# Substitutions in a nanobody designed against a Bacillales antibiotic biosynthesis monooxygenase

Target, antibiotic biosynthesis monooxygenase from Bacillales (possibly a single domain): MFVKIYQYRIQPNKEEEYLEIQEKAAAIYAKHIDLKSVHIIYNANHSKWIQITWFKDEESYNRGIKLVNKEIERKKDLWQAFQSVLESRN

Starting nanobody, numbered sequentially: QVQLQESGGGLVQPGGSLRLSCAASGSISDILAMGWYRQAPGKQRELVAAIFSFDITLYADSVKGRFTISRDNAKNTVYLQMNSLKPEDTAVYYCTAKYDFFRPDYWGQGTQVTVSS

Predicted starting complex, target first:
Amino acid sequence: MFVKIYQYRIQPNKEEEYLEIQEKAAAIYAKHIDLKSVHIIYNANHSKWIQITWFKDEESYNRGIKLVNKEIERKKDLWQAFQSVLESRN
Amino acid sequence: QVQLQESGGGLVQPGGSLRLSCAASGSISDILAMGWYRQAPGKQRELVAAIFSFDITLYADSVKGRFTISRDNAKNTVYLQMNSLKPEDTAVYYCTAKYDFFRPDYWGQGTQVTVSS
Repeated sequence: MFVKIYQYRIQPNKEEEYLEIQEKAAAIYAKHIDLKSVHIIYNANHSKWIQITWFKDEESYNRGIKLVNKEIERKKDLWQAFQSVLESRN
Repeated sequence: QVQLQESGGGLVQPGGSLRLSCAASGSISDILAMGWYRQAPGKQRELVAAIFSFDITLYADSVKGRFTISRDNAKNTVYLQMNSLKPEDTAVYYCTAKYDFFRPDYWGQGTQVTVSS
């Protein structure tokens, strides 16, 4: 198993939009990478969303991620939507 | 970890030009997107321009026709050519890199652009 963990701060009142974006993005990933599961957890202590993404293996991820990027580039509205729900500071 | 180093900011008169550069410490040939954001004092950070791995570009309406984003994969560098600068373009400009959709953005430290007489 190849696991990637991501953390995000999301703007207030954008949580539903964030989750919808994640669902659409996971569907694109699953087309090109052997995606086993995505788990999304809110950590209230640090005000962060945690995403745990399980892929079959690193080789499958490395082969497929360029194709994911190509599809996201063609659907740049999804990229823009994600950028718009993230907190504006680092 | 990837580091981004901006350069090319400064003071310029209205109507002038600047070229910002952003050098990445790693390859940019296969990343999803690189871009520039800006933030003026007391204002929200806004997207200025982005360039994707297959050279699709995006521009904010306020800079369209005046700014051009480009990249040189051999140098791992992204450029922002800023022409016909206006006082409203005054801001700290940040370079960003997004290697894939789920990874958080990498951010540079920012470079100041000031447009005034």

All structures and binding effects described here were inferred by computation, not observed experimentally.

## Candidate 1: D105->S

D105->S in CDR3 was predicted to be neutral. The aspartate had hydrogen-bonded to target Q83, whereas serine only grazed target N90. Binder Y37 also lost its bond to Q83, suggesting that these bonds were dispensable. The starting design remained the baseline.

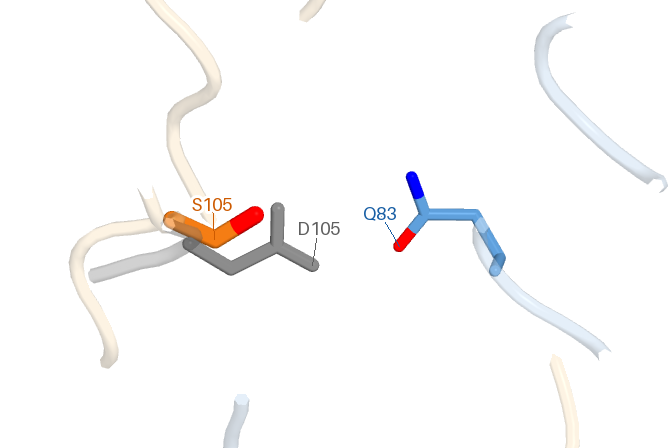
D105->S beside target Q83, with the old side chain gray, the new one orange and target residues blue. Only one of the repeated predictions is pictured each time, with dashes for its possible hydrogen bonds; some don't hold up in repeat predictions, and the text doesn't count them.

## Candidate 2: L58->M

The CDR2 substitution L58->M was predicted to be tolerated. Methionine, another flexible hydrophobic residue, lay against target K76, W79 and Q80 just as leucine had. With no evident gain, L58 was retained.

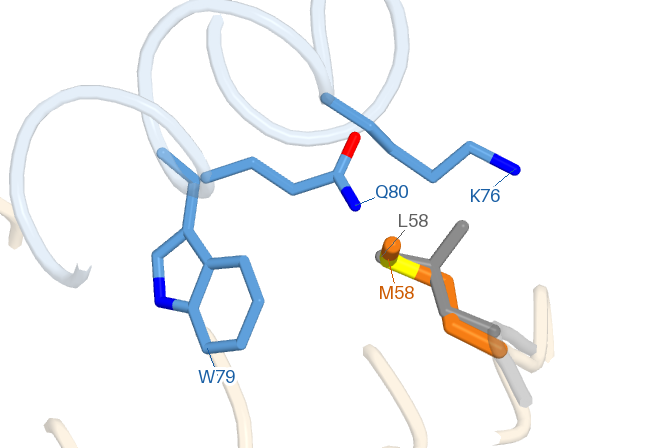
L58->M with target K76, W79 and Q80.

## Candidate 3: S53->T/F101->P

S53->T/F101->P was predicted to be severely damaging. No reliable binding mode emerged. In the baseline, S53 in CDR2 hydrogen-bonded to target E73, while F101 in CDR3 nestled among target I21, A25, Y29, I72, L78 and F82. Proline probably could not fill that hydrophobic pocket, although the two substitutions were not separated.

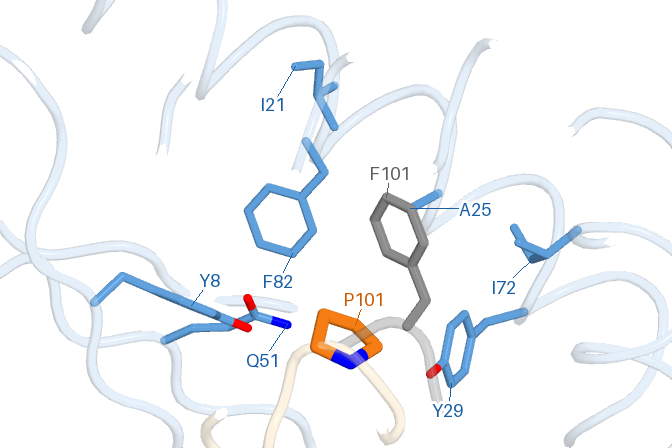
F101->P overlaid on the earlier pose, with target residues including Y29, I72 and F82.

## Candidate 4: D100->Y/D105->P

With D100->Y/D105->P in CDR3, the modelled interaction became much weaker. The nanobody could not be placed with confidence. D100 had hydrogen-bonded to target Y29 and Y61 and touched I65. A bulky ring may have fitted that site poorly, or proline at 105 may have distorted the loop.

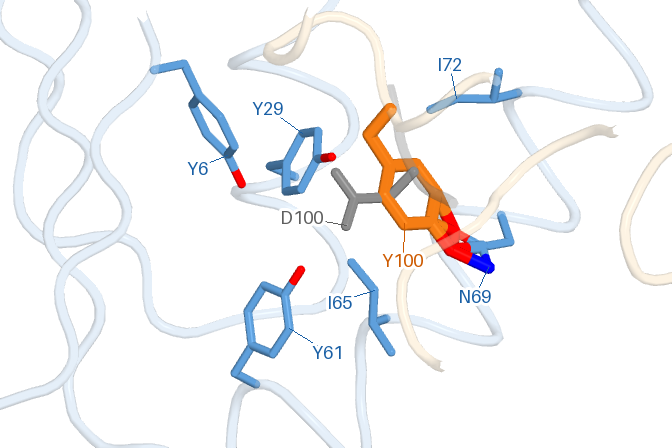
D100->Y with target residues including Y29, Y61 and I65.

## Candidate 5: I56->T

I56->T in CDR2 was predicted to strengthen binding greatly. Isoleucine had rested against target E73 and bonded to it through the backbone. Threonine kept both interactions, added a side-chain hydrogen bond to E73 and reached target K76. Its hydroxyl probably suited the carboxylate better than a hydrocarbon did, even though binder S53 gave up its own side-chain bond to E73. This design became the baseline.

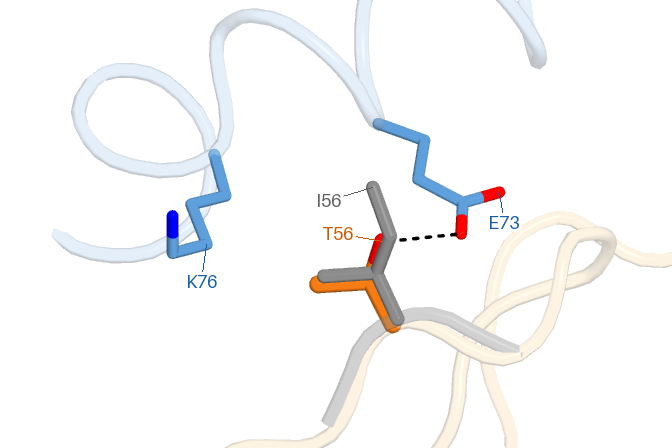
I56->T with target E73 and K76.

## Candidate 6: F54->L/F101->N

The pair F54->L/F101->N was predicted to be highly deleterious. The resulting pose was too uncertain to interpret. F54 in CDR2 had lain against target K70 and E73, and F101 had occupied the hydrophobic pocket, where it now also met target W79. A small polar amide in that pocket was the likelier, though unproven, cause.

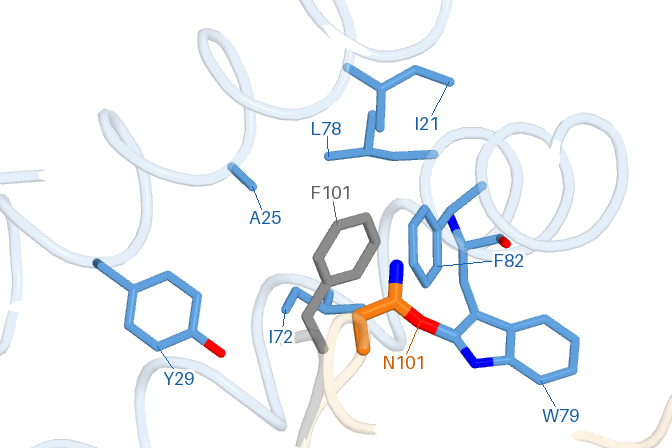
F101->N with target residues including I21, L78, W79 and F82.

## Candidate 7: S53->H/F101->K

The S53->H/F101->K variant was predicted to bind far worse. Again, no dependable complex was obtained. Lysine would have brought a charge into the nonpolar site of F101, and histidine may have crowded the CDR2 turn where S53 bonded to target E73 through its backbone.

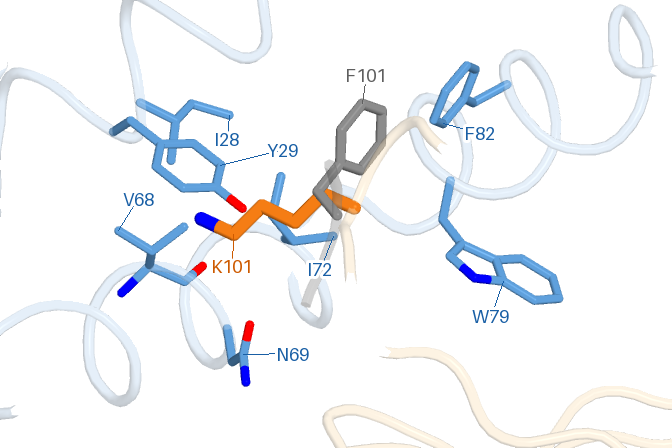
F101->K overlaid on the earlier pose, with target residues including Y29, I72, W79 and F82.

## Candidate 8: D100->E/R103->G

D100->E/R103->G in CDR3 was predicted to be advantageous. Glutamate preserved the aspartate's contacts with target Y29, Y61 and I65, and its extra reach added a salt bridge to target K4 and a hydrogen bond and packing with Y6. R103 had held a positive charge near K4, whereas glycine merely brushed Y6. Better charge pairing around K4 was a plausible explanation, but neither substitution was tested alone. Both entered the baseline.

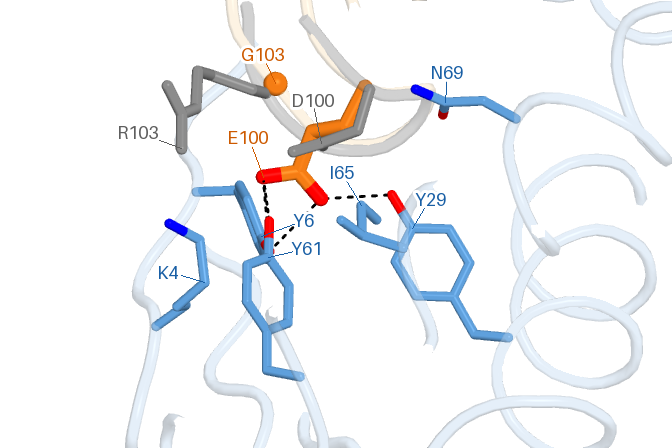
D100->E/R103->G with target residues including K4, Y6, Y29 and Y61.

## Candidate 9: F54->I/F102->N

F54->I/F102->N was predicted to weaken binding sharply. F102 in CDR3 had packed against target Y6, Q22, A25, A26, Y29 and Q51. Asparagine kept the backbone bonds to target Y8 and Y29 and hydrogen-bonded to Q22, but packed only against Y6 and Y29. In CDR2, I54 lost contact with target K70, while D55 and T56 lost their bonds to target E73. Either loop could have accounted for the decline.

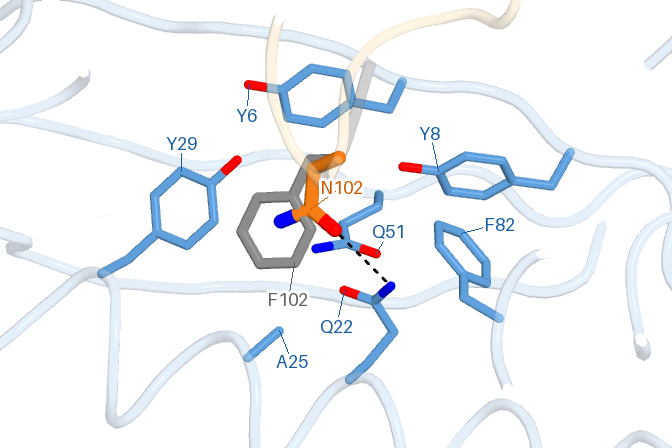
F102->N with target residues including Y6, Q22, A25 and Y29.

## Candidate 10: K98->R/F101->L

After K98->R/F101->L in CDR3, the modelled interaction grew weaker. Arginine kept the lysine's contact with target F82 and added a hydrogen bond to Q83. Leucine stayed in the pocket but no longer packed against target I21 or Y29, and binder E100 lost its hold on target Y6. Incomplete filling of the pocket may have contributed, though the arginine could not be excluded.

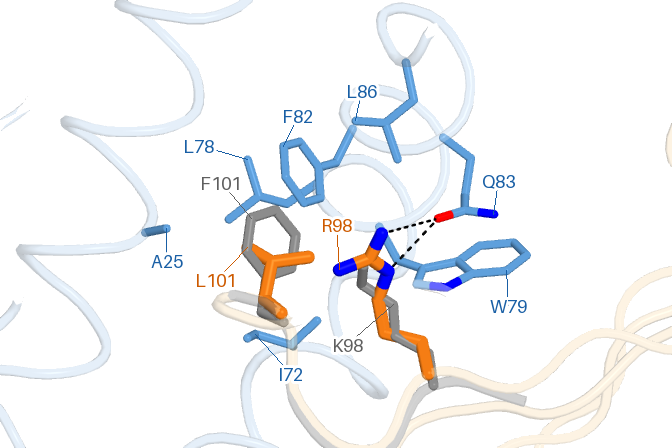
K98->R/F101->L with target residues including L78, W79, F82 and Q83.

## Candidate 11: L32->A/F101->Q

L32->A/F101->Q was predicted to be very damaging. The model did not settle on a credible pose. L32 in CDR1 had leaned on target N69 and I72, and F101 also touched I72. Shortening one side chain and making the other polar presumably stripped hydrophobic cover from the same patch.

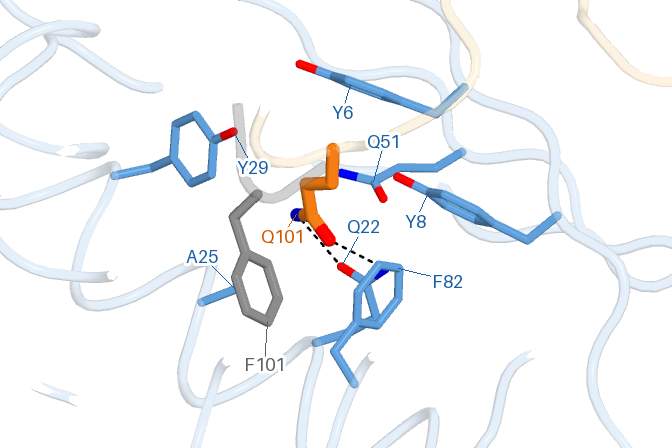
F101->Q with target residues including A25, Y29 and F82.

## Candidate 12: S53->E/F101->P

Binding was predicted to be far worse with S53->E/F101->P. The nanobody shifted on the target: P101 met Y8 instead of the pocket, and E53, having left E73, only skimmed Q7, R9 and K48. Loss of the aromatic anchor, repulsion between binder E53 and target E73, or both could have driven the move.

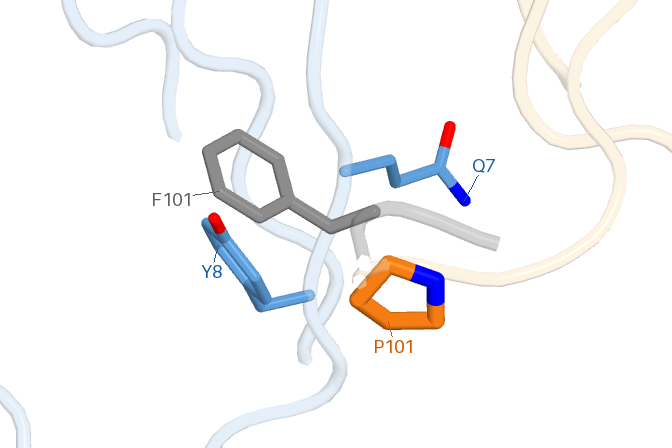
F101->P with target Q7 and Y8, the old binder overlaid on the new pose.

## Candidate 13: L32->N/A50->W

The combination L32->N/A50->W was predicted to be deleterious. Asparagine still touched target N69 but not I72, and nearby binder D30 lost its interactions with target K66 and N69. Tryptophan in CDR2 contacted target W79, as alanine already had. The added bulk thus found no new partner, while CDR1 appeared to loosen.

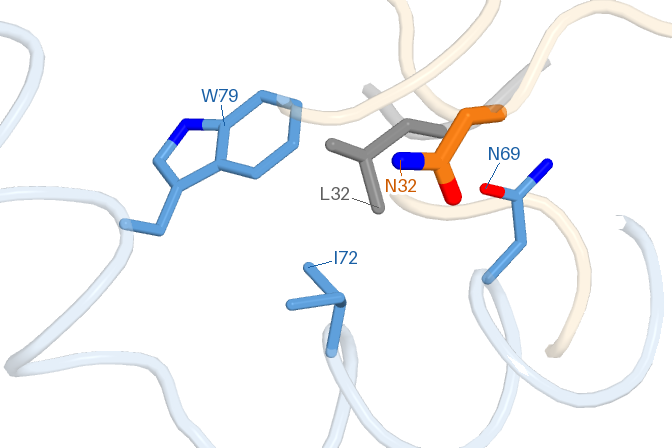
L32->N with target N69, I72 and W79.

## Candidate 14: G103->K

G103->K left the modelled interaction essentially unchanged. Lysine packed against target Y6, which glycine had scarcely reached, and binder P104 gained contact with target Y8. This CDR3 position could apparently accept a positive charge, at least with E100 present. The baseline kept G103.

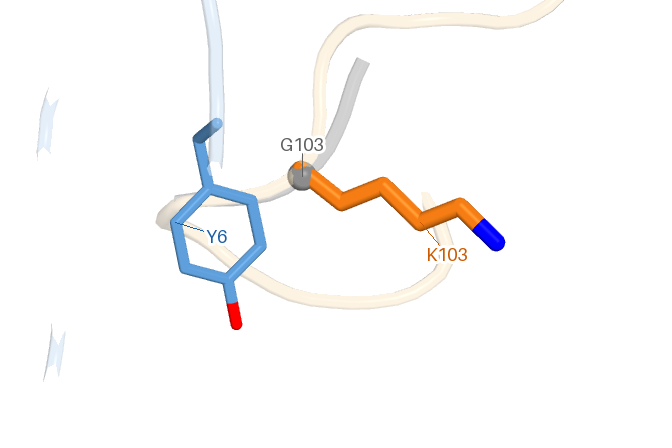
G103->K with target Y6.

## Candidate 15: D30->Q/F102->T

D30->Q/F102->T was predicted to weaken binding. Glutamine in CDR1 stayed against target K66 but, being uncharged, gave up the salt bridge. Threonine kept the backbone bonds of F102 and added a hydrogen bond to target Y29, yet lost packing with Y6, Q22, A25 and A26. As in candidate 9, a polar bond seemed a poor exchange for the ring, although D30->Q may have shared the cost.

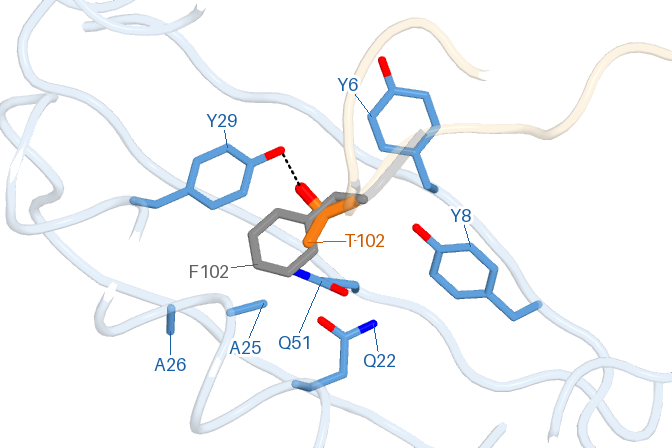
F102->T with target residues including Q22, A25, A26, Y29 and Q51.

## Candidate 16: F54->K/D55->A

F54->K/D55->A in CDR2 was predicted to be beneficial. Both positions kept their backbone bonds to target E73, though lysine lacked the phenylalanine's contact with target K70. Elsewhere, binder T57 gained a backbone bond to target K76, and Y37 and K98 bonded to target Q83, while binder D30 let go of target K66 and N69. A more positive loop may have complemented E73, but no salt bridge to it appeared and the individual effects were unresolved. The pair was carried into the baseline.

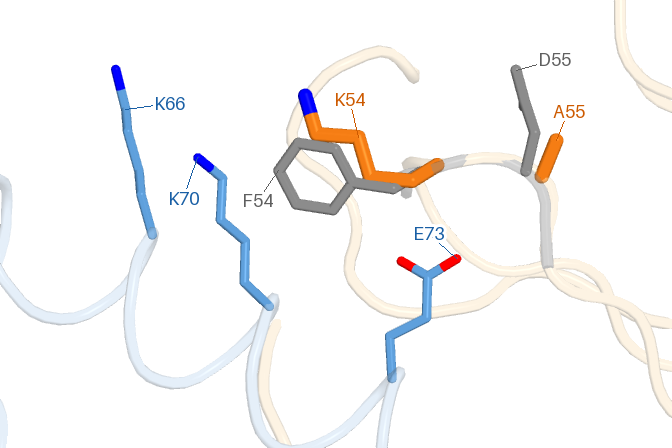
F54->K/D55->A with target K66, K70 and E73.

## Candidate 17: E100->T/F102->I

The modelled interaction became far weaker with E100->T/F102->I. Threonine touched only target I65, forfeiting the salt bridge to K4 and the hydrogen bonds to Y6, Y29 and Y61. Isoleucine met target Y6 and F82 but lost most of the phenylalanine's packing and its backbone bonds to Y8 and Y29. Together, these losses probably undermined the grip of CDR3.

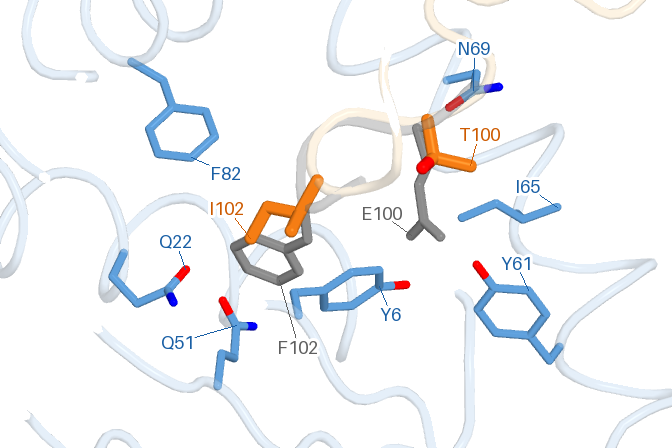
E100->T/F102->I with target residues including Y6, Q22, Q51, Y61 and I65.

## Candidate 18: K98->R

On its own, K98->R was predicted to be damaging. Lysine had packed against target F82 and hydrogen-bonded to Q83, whereas arginine made only glancing contact there, and binder D105 also lost its bond to Q83. The larger guanidinium group may have fitted less well. Because R98 did reach both residues in candidate 10, its placement seemed to depend on context. K98 was retained.

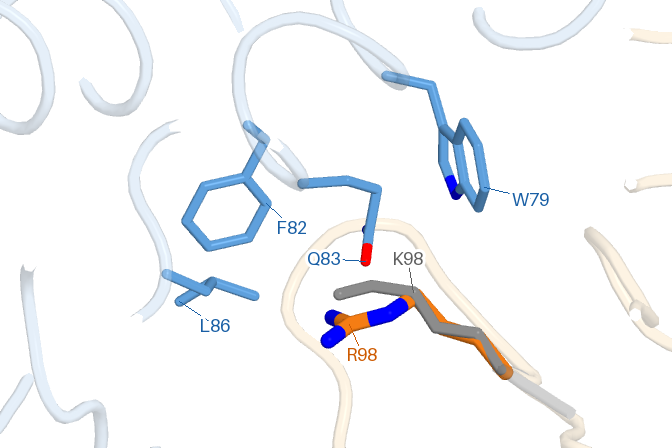
K98->R with target W79, F82, Q83 and L86.

## Candidate 19: F52->L/Y99->F

F52->L/Y99->F was predicted to bind much worse. Leucine in CDR2 kept contact with target E73 and W79 but not K76. Binder L47 also parted from target W79, and K54 lost its backbone bond to target E73. F99 in CDR3 preserved the tyrosine's backbone bond to target N69. The smaller residue at 52 may have unsettled CDR2, but these modest changes did not fully explain so large an effect.

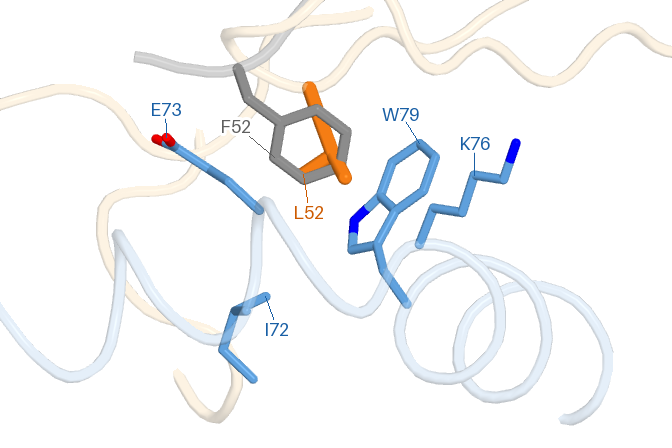
F52->L with target I72, E73, K76 and W79.

## Final design and the target's preferences

The best design was candidate 16, carrying F54->K/D55->A/I56->T/D100->E/R103->G. It was predicted to bind far better than the starting nanobody, with a confidently modelled interface.

Final nanobody: QVQLQESGGGLVQPGGSLRLSCAASGSISDILAMGWYRQAPGKQRELVAAIFSKATTLYADSVKGRFTISRDNAKNTVYLQMNSLKPEDTAVYYCTAKYEFFGPDYWGQGTQVTVSS

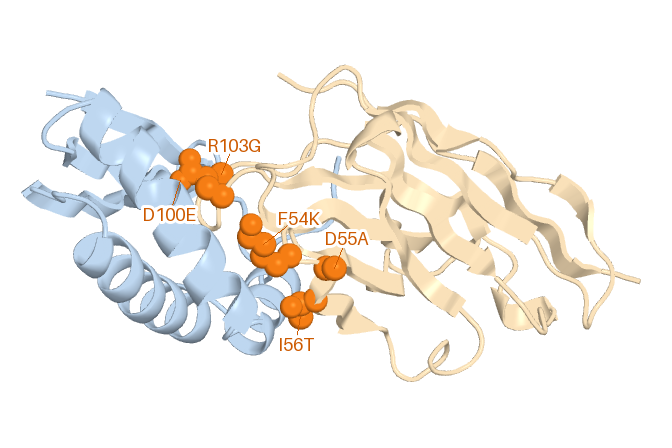
The final complex, with the target pale blue, the binder pale orange and side chains differing from the start as orange spheres.

The predictions favored two aromatic anchors in CDR3: F101 in the pocket lined by target I21, A25, Y29, I72, L78, W79 and F82, and F102 against target Y6, Q22, A25, A26, Y29 and Q51. Every candidate that replaced either fared worse, although each carried a second substitution. Beside them, a long acidic residue at binder position 100 suited target K4 and the surrounding tyrosines.

In CDR2, the predictions favored backbone bonds to target E73 and a small hydroxyl residue at 56, the clearest gain from a single substitution. K54 with A55 was also preferred. Binder L32, F52 and L58 supplied hydrophobic cover along target I72, K76 and W79, and lysine was preferred to arginine at 98. Binder positions 58, 103 and 105 each tolerated the single alternative substitution tested alone there.

The changes to avoid, according to the predictions, were smaller, polar or charged replacements for the aromatic anchors, along with combinations that reduced packing at 32 or 52 or removed the acid at 100.